Editing a nanobody against an abasic site processing protein

The target is an abasic site processing protein, or possibly one domain of it: MCGRLNQYARIPSFRVAGLALEIKRHLAKAREDKRSRIYILNNICPTDYADVVIQEEDGLAVERMRFGLIPNWARGSKAEVSKKFTRTFNARSDSIFELGSYRQAIRKRRCIVPARGWHEWPDRTTPYYIHRSDDQPLWLAGIWDVWESNAADDQEEPVITSMSVVTTPPGTYMSKFHDRSPLVLEGDAISNWLKPNLQESDLRTLLEPYECPHLEAYRVSTSANSAKNKTEEVLHPISPPVPWGDAPPEEPPENEYLKLF

The starting binder is a nanobody, numbered sequentially along its chain: QVQLQESGGGLVQPGGSLRLSCAASGYIDSSLSANWVRQAPGEGREWVSGIFGSGGSTYYADSVKGRFTIARDNVKNTLYLLMDSLKSDDTAVYYCARTAYDSSTKKLYTYWGQGTQVTVSS

Backbone model:
């Protein structure tokens, strides 16, 4: 499960065909749930808020969104829907068009989740941190929705804007750590994912598995296991990186001894 | 191809100091990780220290923190481990490990040196 995110304090500019795209930063909205004003960079867990990039009418913008999608049709108070929708932080590509929580959002409300990296537990106890080896950001495919409470106790801050990270089957490297991978967008896929009028066939093409060739994973301490640990310690390596494969064979040594024969 | 060769090991008394070097032949991308790993007799490999990321952040195992310093000289293509306040528990073969991107296969590989012996006499 791709359920632990890490972000930079500032979202870097997008680059598409070598061009940086301008992104407006919106602060947390007054009607949005108060947790949207709690800024967490490290070990962002389901129900925490994260920075998310969306396409607006006049350009790209950063919005604060709950990690774990609450569909607009959900019924109940903020407390009740937050409890019900704690596992909607990943949307599987093979069911995203059919599941009630996701099928509107994949068609109408796509987003980019900027990530420094994320954590996986291949043996359920040992955490690994996955990031780009060059420390450039990962642009994860996401979907989002807006839910509003009609409960009397919620009316000061009735809105929850929320997102889910899209997942696909893993590539060869990611399969070492988990049977799912977040969908990493690169190049033209970044802007294409955000286009407003995609047909389902276009979306299915964009949802094809892709593995970033620069992914690097290393072990981190079990302090990352605690969802409460929001410190940068959760990113500190305690192993060398896991290799993608065997090292290329060494060249046969020039054997100085053999030259004597 | 990348070949790594450690040097600077030897025999030292408790409380002494050593500086290990790891010279690389071949191209190494200095923005990729570089690590020291040690192996004591009859034991598994233990990660000691590493330099990670494009910013070159350094990290240490708890057992060596405050006593060891990792450094990298990108001009000389050499990785260092400065070891101070050595203890008998530091006796091991020390290996350098460096990550390199191979453009022909488009994969990240970890290359290992042959190791250098450090012995802290009791």
């Amino acid at each position: 499960m791709c359920g632990r995110l890490n972000q930079y304090a500032r979202i870097p500019s997008f680059r598409v065909a070598g061009l940086a795209l301008e992104i407006k930063r919106h602060l947390a909205k007054a009607r949005e749930d108060k947790r949207s004003r709690i800024y967490i960079l490290n070990n962002i867990c389901p129900t925490d808020y994260a920075d998310v990039v969306i396409q607006e009418e006049d350009g790209l913008a950063v919005e604060r969104m709950r990690f774990g999608l609450i569909p607009n049709w959900a019924r109940g108070s903020k407390a009740e829907v937050s409890k019900k929708f704690t596992r909607t932080f990943n949307a599987r590509s093979d069911s995203i068009f059919e599941l009630g929580s996701y099928r509107q959002a994949i068609r109408k409300r796509r987003c980019i989740v900027p990530a420094r990296g994320w954590h996986e537990w291949p043996d359920r106890t040992t955490p690994y941190y996955i990031h780009r080896s060059d420390d450039q950001p990962l642009w994860l495919a996401g979907i989002w929705d807006v839910w509003e409470s009609n409960a009397a106790d919620d009316q000061e801050e009735p809105v929850i804007t929320s997102m889910s990270v899209v997942t696909t089957p893993p590539g060869t490297y990611m399969s070492k750590f988990h049977d799912r991978s977040p969908l990493v967008l690169e190049g033209d896929a970044i802007s294409n994912w955000l286009k407003p009028n995609l047909q389902e066939s276009d979306l299915r093409t964009l949802l094809e598995p892709y593995e970033c060739p620069h992914l690097e994973a290393y072990r981190v301490s079990t302090s990352a296991n605690s969802a409460k640990n929001k410190t940068e310690e959760v990113l500190h390596p305690i192993s060398p990186p896991v290799p993608w494969g065997d090292a290329p064979p060494e060249e046969p040594p020039e054997n100085e001894y053999l030259k004597l024969f | 191809q990348v070949q790594l060769q450690e040097s600077g090991g030897g025999l030292v008394q408790p409380g002494g100091s050593l500086r290990l070097s790891c010279a690389a032949s071949g191209y190494i991308d200095s923005s990729l990780s570089a690590n020291w790993v040690r192996q004591a007799p009859g034991e598994g490999r233990e990660w000691v220290s590493g330099i990670f990321g494009s910013g070159g952040s350094t990290y240490y195992a708890d057992s060596v923190k405050g006593r060891f310093t990792i450094a990298r000289d990108n001009v000389k293509n050499t990785l260092y481990l400065l070891m101070d306040s050595l203890k008998s528990d530091d006796t091991a073969v020390y290996y350098c490990a460096r990550t390199a991107y191979d453009s022909s296969t488009k994969k990240l590989y970890t290359y290992w040196g042959q190791g250098t012996q450090v012995t802290v006499s009791s």

Every structure and binding change described here is a computational prediction, and none has been measured.

1. Where does a design with the binder edits G53W and S54K land relative to the starting baseline? Result: far below it in the prediction, so both are dropped. In CDR2, G53 grazes target D135, and S54 makes a backbone hydrogen bond to it. The variant cannot be placed reliably on the target, so its contacts are unknown. Larger side chains may crowd this turn, but neither edit can be blamed alone.

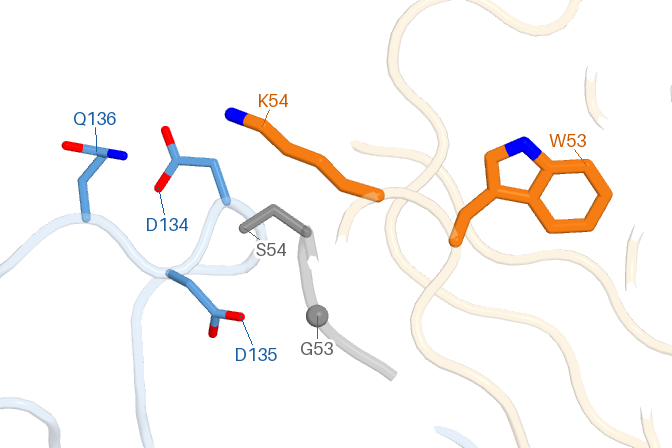
Binder edits G53W and S54K are laid onto the earlier pose near target D134, D135 and Q136, with old side chains gray, new ones orange and target residues blue. Dashes in these pictures mark polar contacts in a single prediction; the text goes by what most predictions agree on, which may be fewer bonds.

2. Are S31N and T110L harmful or helpful to the complex? Result: predicted to be helpful, and this design becomes the baseline. Binder position 31, in CDR1, only brushes target S133 before and after. In CDR3, T110 lightly touches target P241 and P243, and leucine extends that touch to P240. A nonpolar side chain plausibly suits these proline rings, though such faint contacts do not reveal which edit matters.

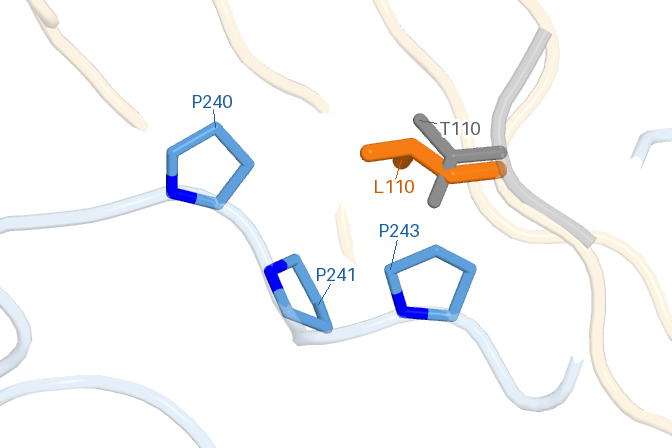
Binder edit T110L is shown with target P240, P241 and P243.

3. A quick check on L108P: gain, loss or wash? Result: a predicted gain, carried into the baseline. In CDR3, L108 rests against target H214 and shares a backbone hydrogen bond with target W244. Proline, which has no backbone NH, lacks that bond but nestles against target S133, H214 and W244. The pose shifts: binder Y101 gains a hydrogen bond to target S133, and binder Y109 trades contact with target D246 for W244. The rigid ring may hold the loop in a better-fitting shape.

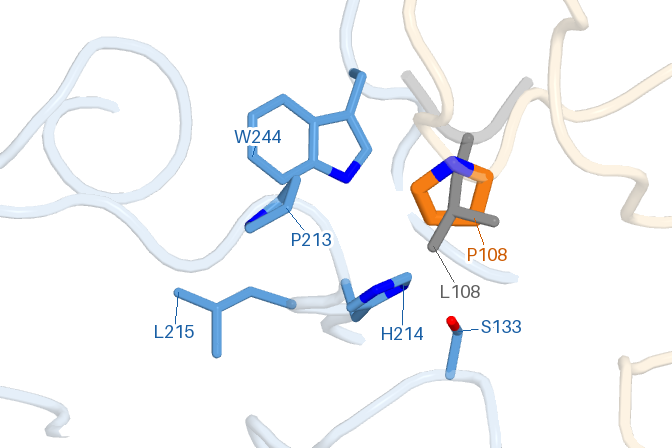
Binder edit L108P is shown with target S133, H214 and W244.

4. Where does the design with D102I and K107F stand against the baseline? Result: it is predicted to fall far below and is discarded. In CDR3, D102 has no lasting target contact, while K107 lies against target W244. The variant yields no trustworthy pose, so contacts cannot explain the loss. Replacing two charged residues with hydrophobic ones may disturb the loop.

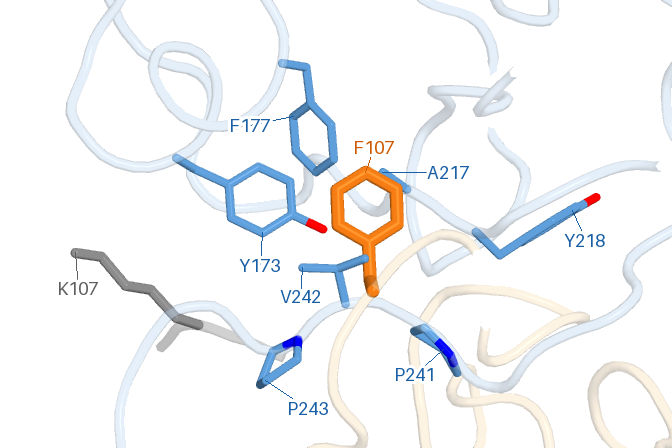
Binder edit K107F is laid onto the earlier pose, with target Y173, F177, Y218 and P241 among the residues drawn.

5. Do K107Y and L110V help or harm the complex? Result: they harm it in the model, and the baseline stays. Tyrosine at binder position 107 keeps the contact with target W244 and adds P213. Valine at binder position 110 sits snugly against target P241 and P243, whereas leucine only skims P240 and P241. The added CDR3 contacts do not explain the loss, a reminder that closer packing need not mean a better design.

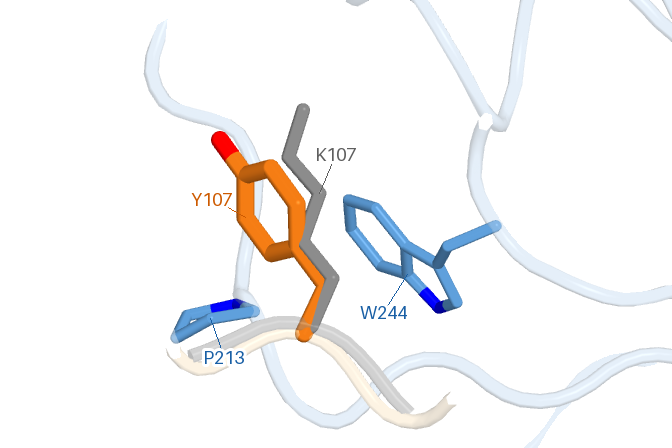
Binder edit K107Y is shown with target P213 and W244, with the old binder laid onto the new pose.

6. Is S33Y with Y111S a gain, a loss or a wash? Result: a large predicted loss, so neither is kept. In CDR1, S33 grazes target E216 and P241, while tyrosine presses against target P237, P240 and P241. In CDR3, Y111S gives up a light touch on target P248. Binder L32, Y95 and T99 gain contacts, but binder F52 loses target P241 and binder Y109 loses target W244. The new tyrosine may displace F52, although its effect is not isolated.

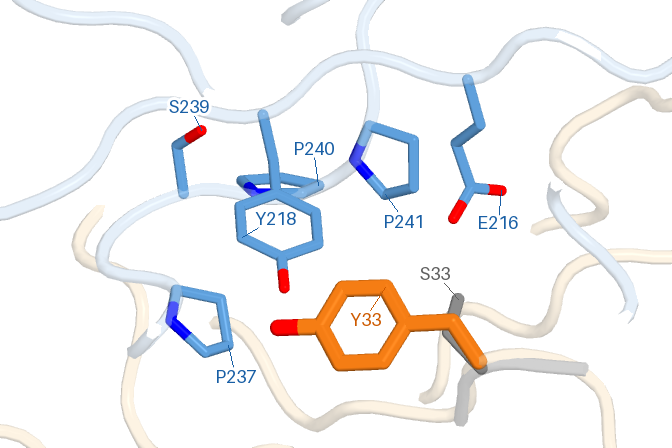
Binder edit S33Y is shown with target E216, P237, P240 and P241, with the old binder laid onto the new pose.

7. Where does F52R land relative to the baseline? Result: on par in the prediction, and it is not adopted. In CDR2, F52 lies against target Y218, P237 and P241. In a shifted pose, arginine keeps target Y218, forms salt bridges with target D135 and E216, and hydrogen bonds to the backbone of target S133. The patch offers both rings and acids, so the new polar bonds may simply offset the lost proline packing.

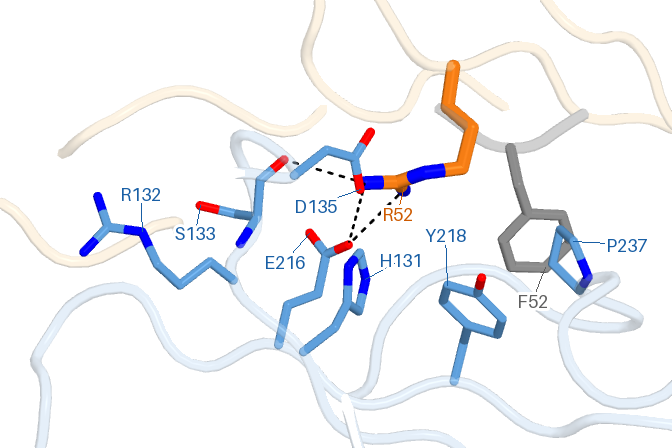
Binder edit F52R is shown with target S133, D135, E216, Y218 and P237.

8. Is S57T harmful or helpful? Result: neither, as modelled, so serine stays. This CDR2 position makes no steady contact with the target as either residue, which fits a neutral outcome. Binder Y109 gains a hydrogen bond to the backbone of target D246, with no evident benefit.

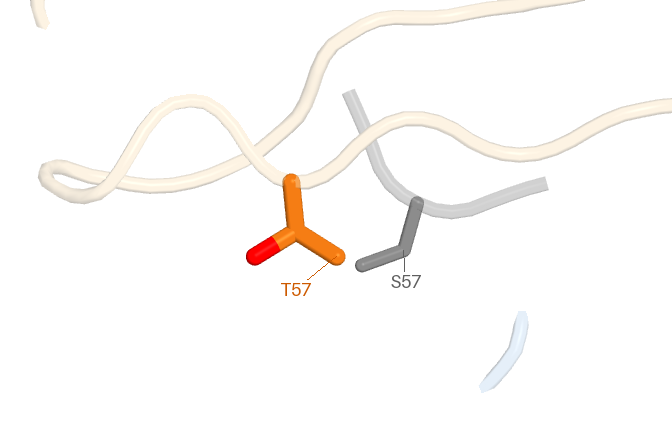
Binder edit S57T is shown with no target residue near enough to draw.

9. A quick check on G53T: gain, loss or wash? Result: a large computed loss, and glycine stays. Binder G53 brushes target D135, whereas threonine holds no steady contact and the pose shifts. So faint a contact hardly explains the drop. Glycine allows backbone angles that a branched residue resists, and the CDR2 turn may need that freedom.

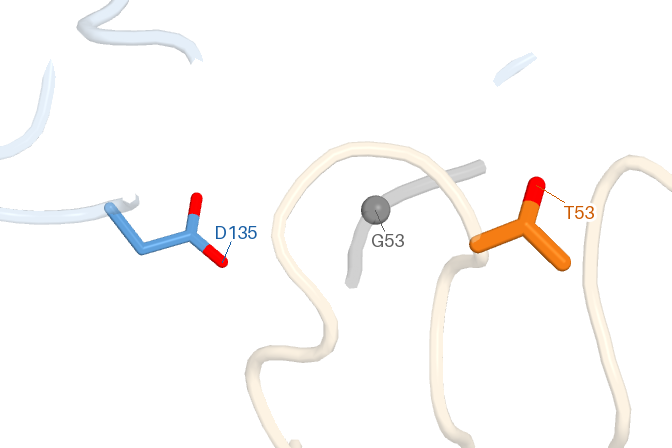
Binder edit G53T is shown with target D135.

10. Where does K107L leave the design? Result: level with the baseline in the model, so lysine stays. Leucine in this CDR3 position keeps the contact with target W244 and adds P213. As the pose shifts, binder V37 and R45 meet target F261 and binder L110 meets target Y257, but binder P108 loses target S133 and H214. These changes may cancel, with leucine standing in for the hydrocarbon stem of lysine.

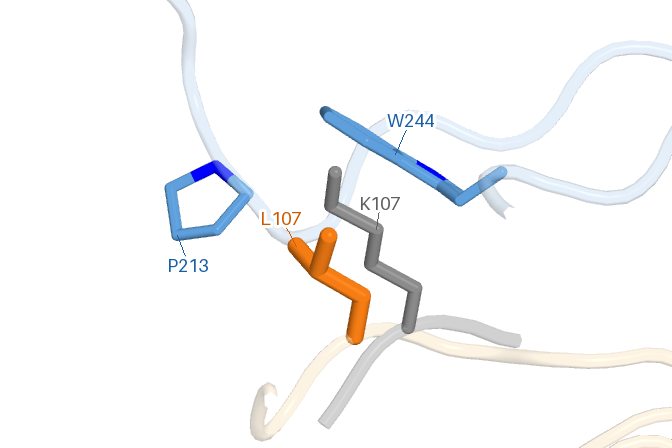
Binder edit K107L is shown with target P213 and W244.

11. Are N35L and S54V helpful or harmful? Result: predicted to be very harmful, and both are dropped. Binder N35, in CDR1, sits against target P240, and binder S54, in CDR2, lightly touches target D135. No dependable pose emerges for the variant. Both edits replace small polar residues with bulkier hydrophobic ones, which may distort the binding face, but their effects cannot be separated.

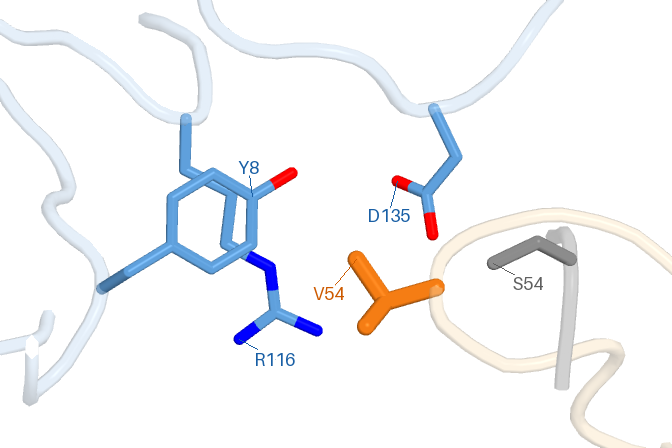
Binder edit S54V is laid onto the earlier pose near target Y8, R116 and D135.

12. Do Y109W and Y111M add up to a gain, a loss or a wash? Result: a predicted loss, leaving the baseline unchanged. In CDR3, Y109 lies along target W244, A247 and P248, and tryptophan keeps A247 and P248 but loses W244. Methionine at binder position 111 loses a faint contact with target P248. Looser packing along this stretch of the target may be the cause.

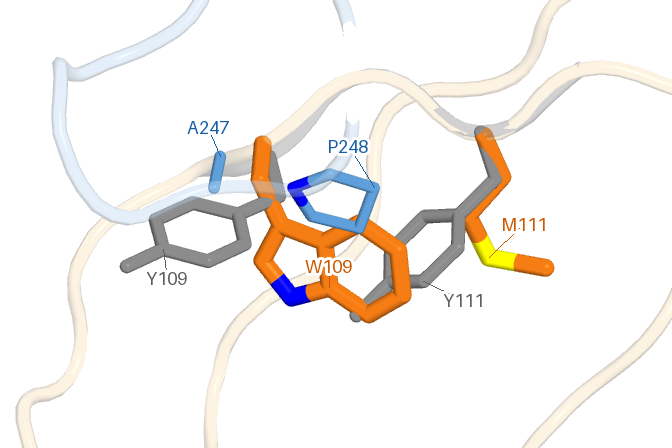
Binder edits Y109W and Y111M are shown with target A247 and P248, with the old binder laid onto the new pose.

13. Where does the design with T58A and Y101L land? Result: above the baseline in the prediction, and both edits are carried forward. Binder position 58, in CDR2, has no steady target contact either way. In CDR3, Y101 hydrogen bonds to target S133 and leans on target H214, while leucine merely grazes S133. Elsewhere, binder L32 gains target D134, and binder Y109 gains target D246 and E250. The benefit may come from neighbours settling more closely, though neither edit can take sole credit.

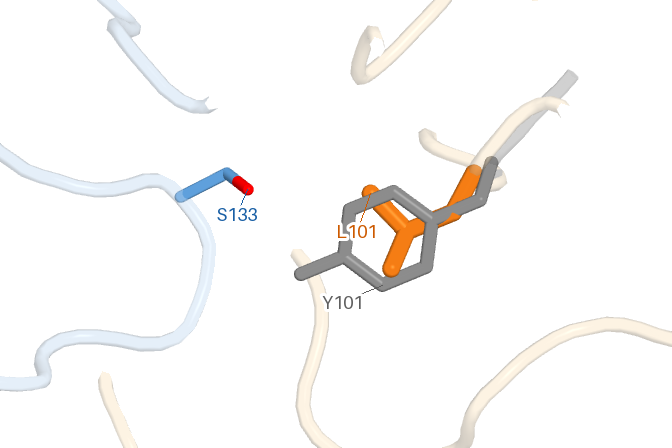
Binder edit Y101L is shown with target S133, with the old binder laid onto the new pose.

14. Is G53T harmful or helpful on this new baseline? Result: very harmful in the model, so it is rejected. Threonine now presses against target D135, which glycine only brushes. The pose shifts, however: binder framework residue P41 loses target L258 and F261, and binder R45 loses its salt bridge with target E251. Both G53T designs move the pose, suggesting that glycine helps seat the whole nanobody.

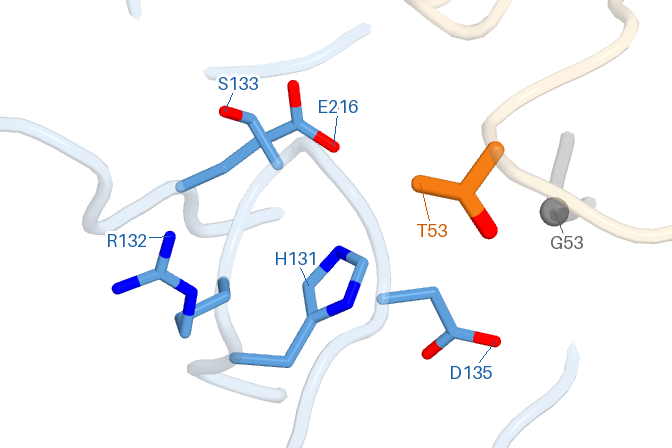
Binder edit G53T is shown with target S133, D135 and E216.

15. A quick check on D29S with S57T: gain, loss or wash? Result: a predicted wash, and neither is kept. Binder positions 29, in CDR1, and 57, in CDR2, have no lasting target contact before or after, which probably explains the indifference.

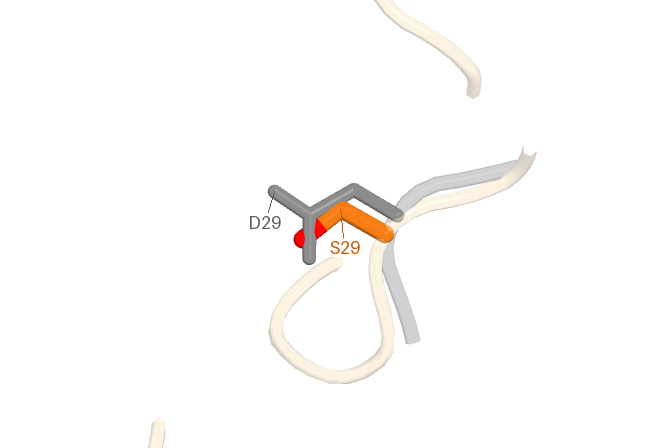
Binder edit D29S is shown with no target residue near enough to draw.

16. Where do P108L and L110I put the design relative to the baseline? Result: far below it in the prediction, so both are dropped. Binder P108 fits against target S133, H214 and W244, while leucine keeps only H214. Binder L110 makes a backbone hydrogen bond to target E250, whereas isoleucine rests on target P241 and P243. The pose shifts, with binder Q39 and P41 losing target L258, and P41 also losing target F261. The loss agrees with the benefit of proline in design 3, though L110I may contribute.

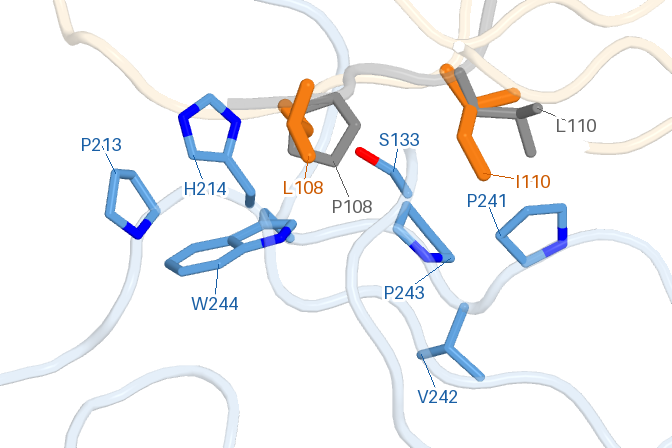
Binder edits P108L and L110I are shown with target S133, H214, P241, P243 and W244.

The best overall is design 13, which carries S31N, T58A, Y101L, L108P and T110L and is predicted to be far better than the start, with a confidently modelled interface.

Its sequence is: QVQLQESGGGLVQPGGSLRLSCAASGYIDSNLSANWVRQAPGEGREWVSGIFGSGGSAYYADSVKGRFTIARDNVKNTLYLLMDSLKSDDTAVYYCARTALDSSTKKPYLYWGQGTQVTVSS

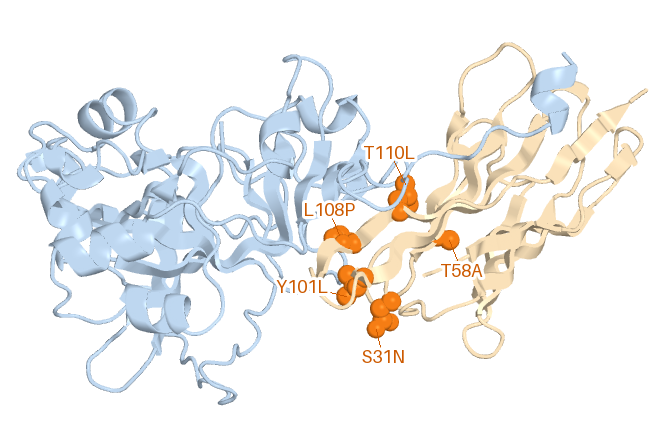
The final complex is shown with the target pale blue, the binder pale orange and the side chains that differ from the start as orange spheres.

The predictions favor a binder that lays rings and nonpolar side chains along the target's proline-rich loop. Binder W47, F52 and Y59, helped by N35 and V37, cover target H236 to P241. Arginine does about as well at binder position 52, where it can reach the target's acids. In CDR3, proline at 108, against target S133, H214 and W244, is the only edit predicted to help on its own. Beside it, the predictions favor tyrosine at 109 and lysine or leucine at 107, all in contact with target W244, along with leucine at 110.

The binder's framework also carries the modelled interface, although no edit tests it. Binder R45 pairs with target E251, binder Y95 and W112 lie against target P252, and binder Q39, P41 and V93 meet target L258.

The predictions favor keeping glycine at binder position 53, while the edits tried at 29 and 57 matter little. On the weaker evidence of paired edits, they disfavor bulkier residues at binder positions 33, 35 and 54, isoleucine at 102, aromatic residues at 107, valine or isoleucine at 110, and replacing the tyrosines at 109 and 111.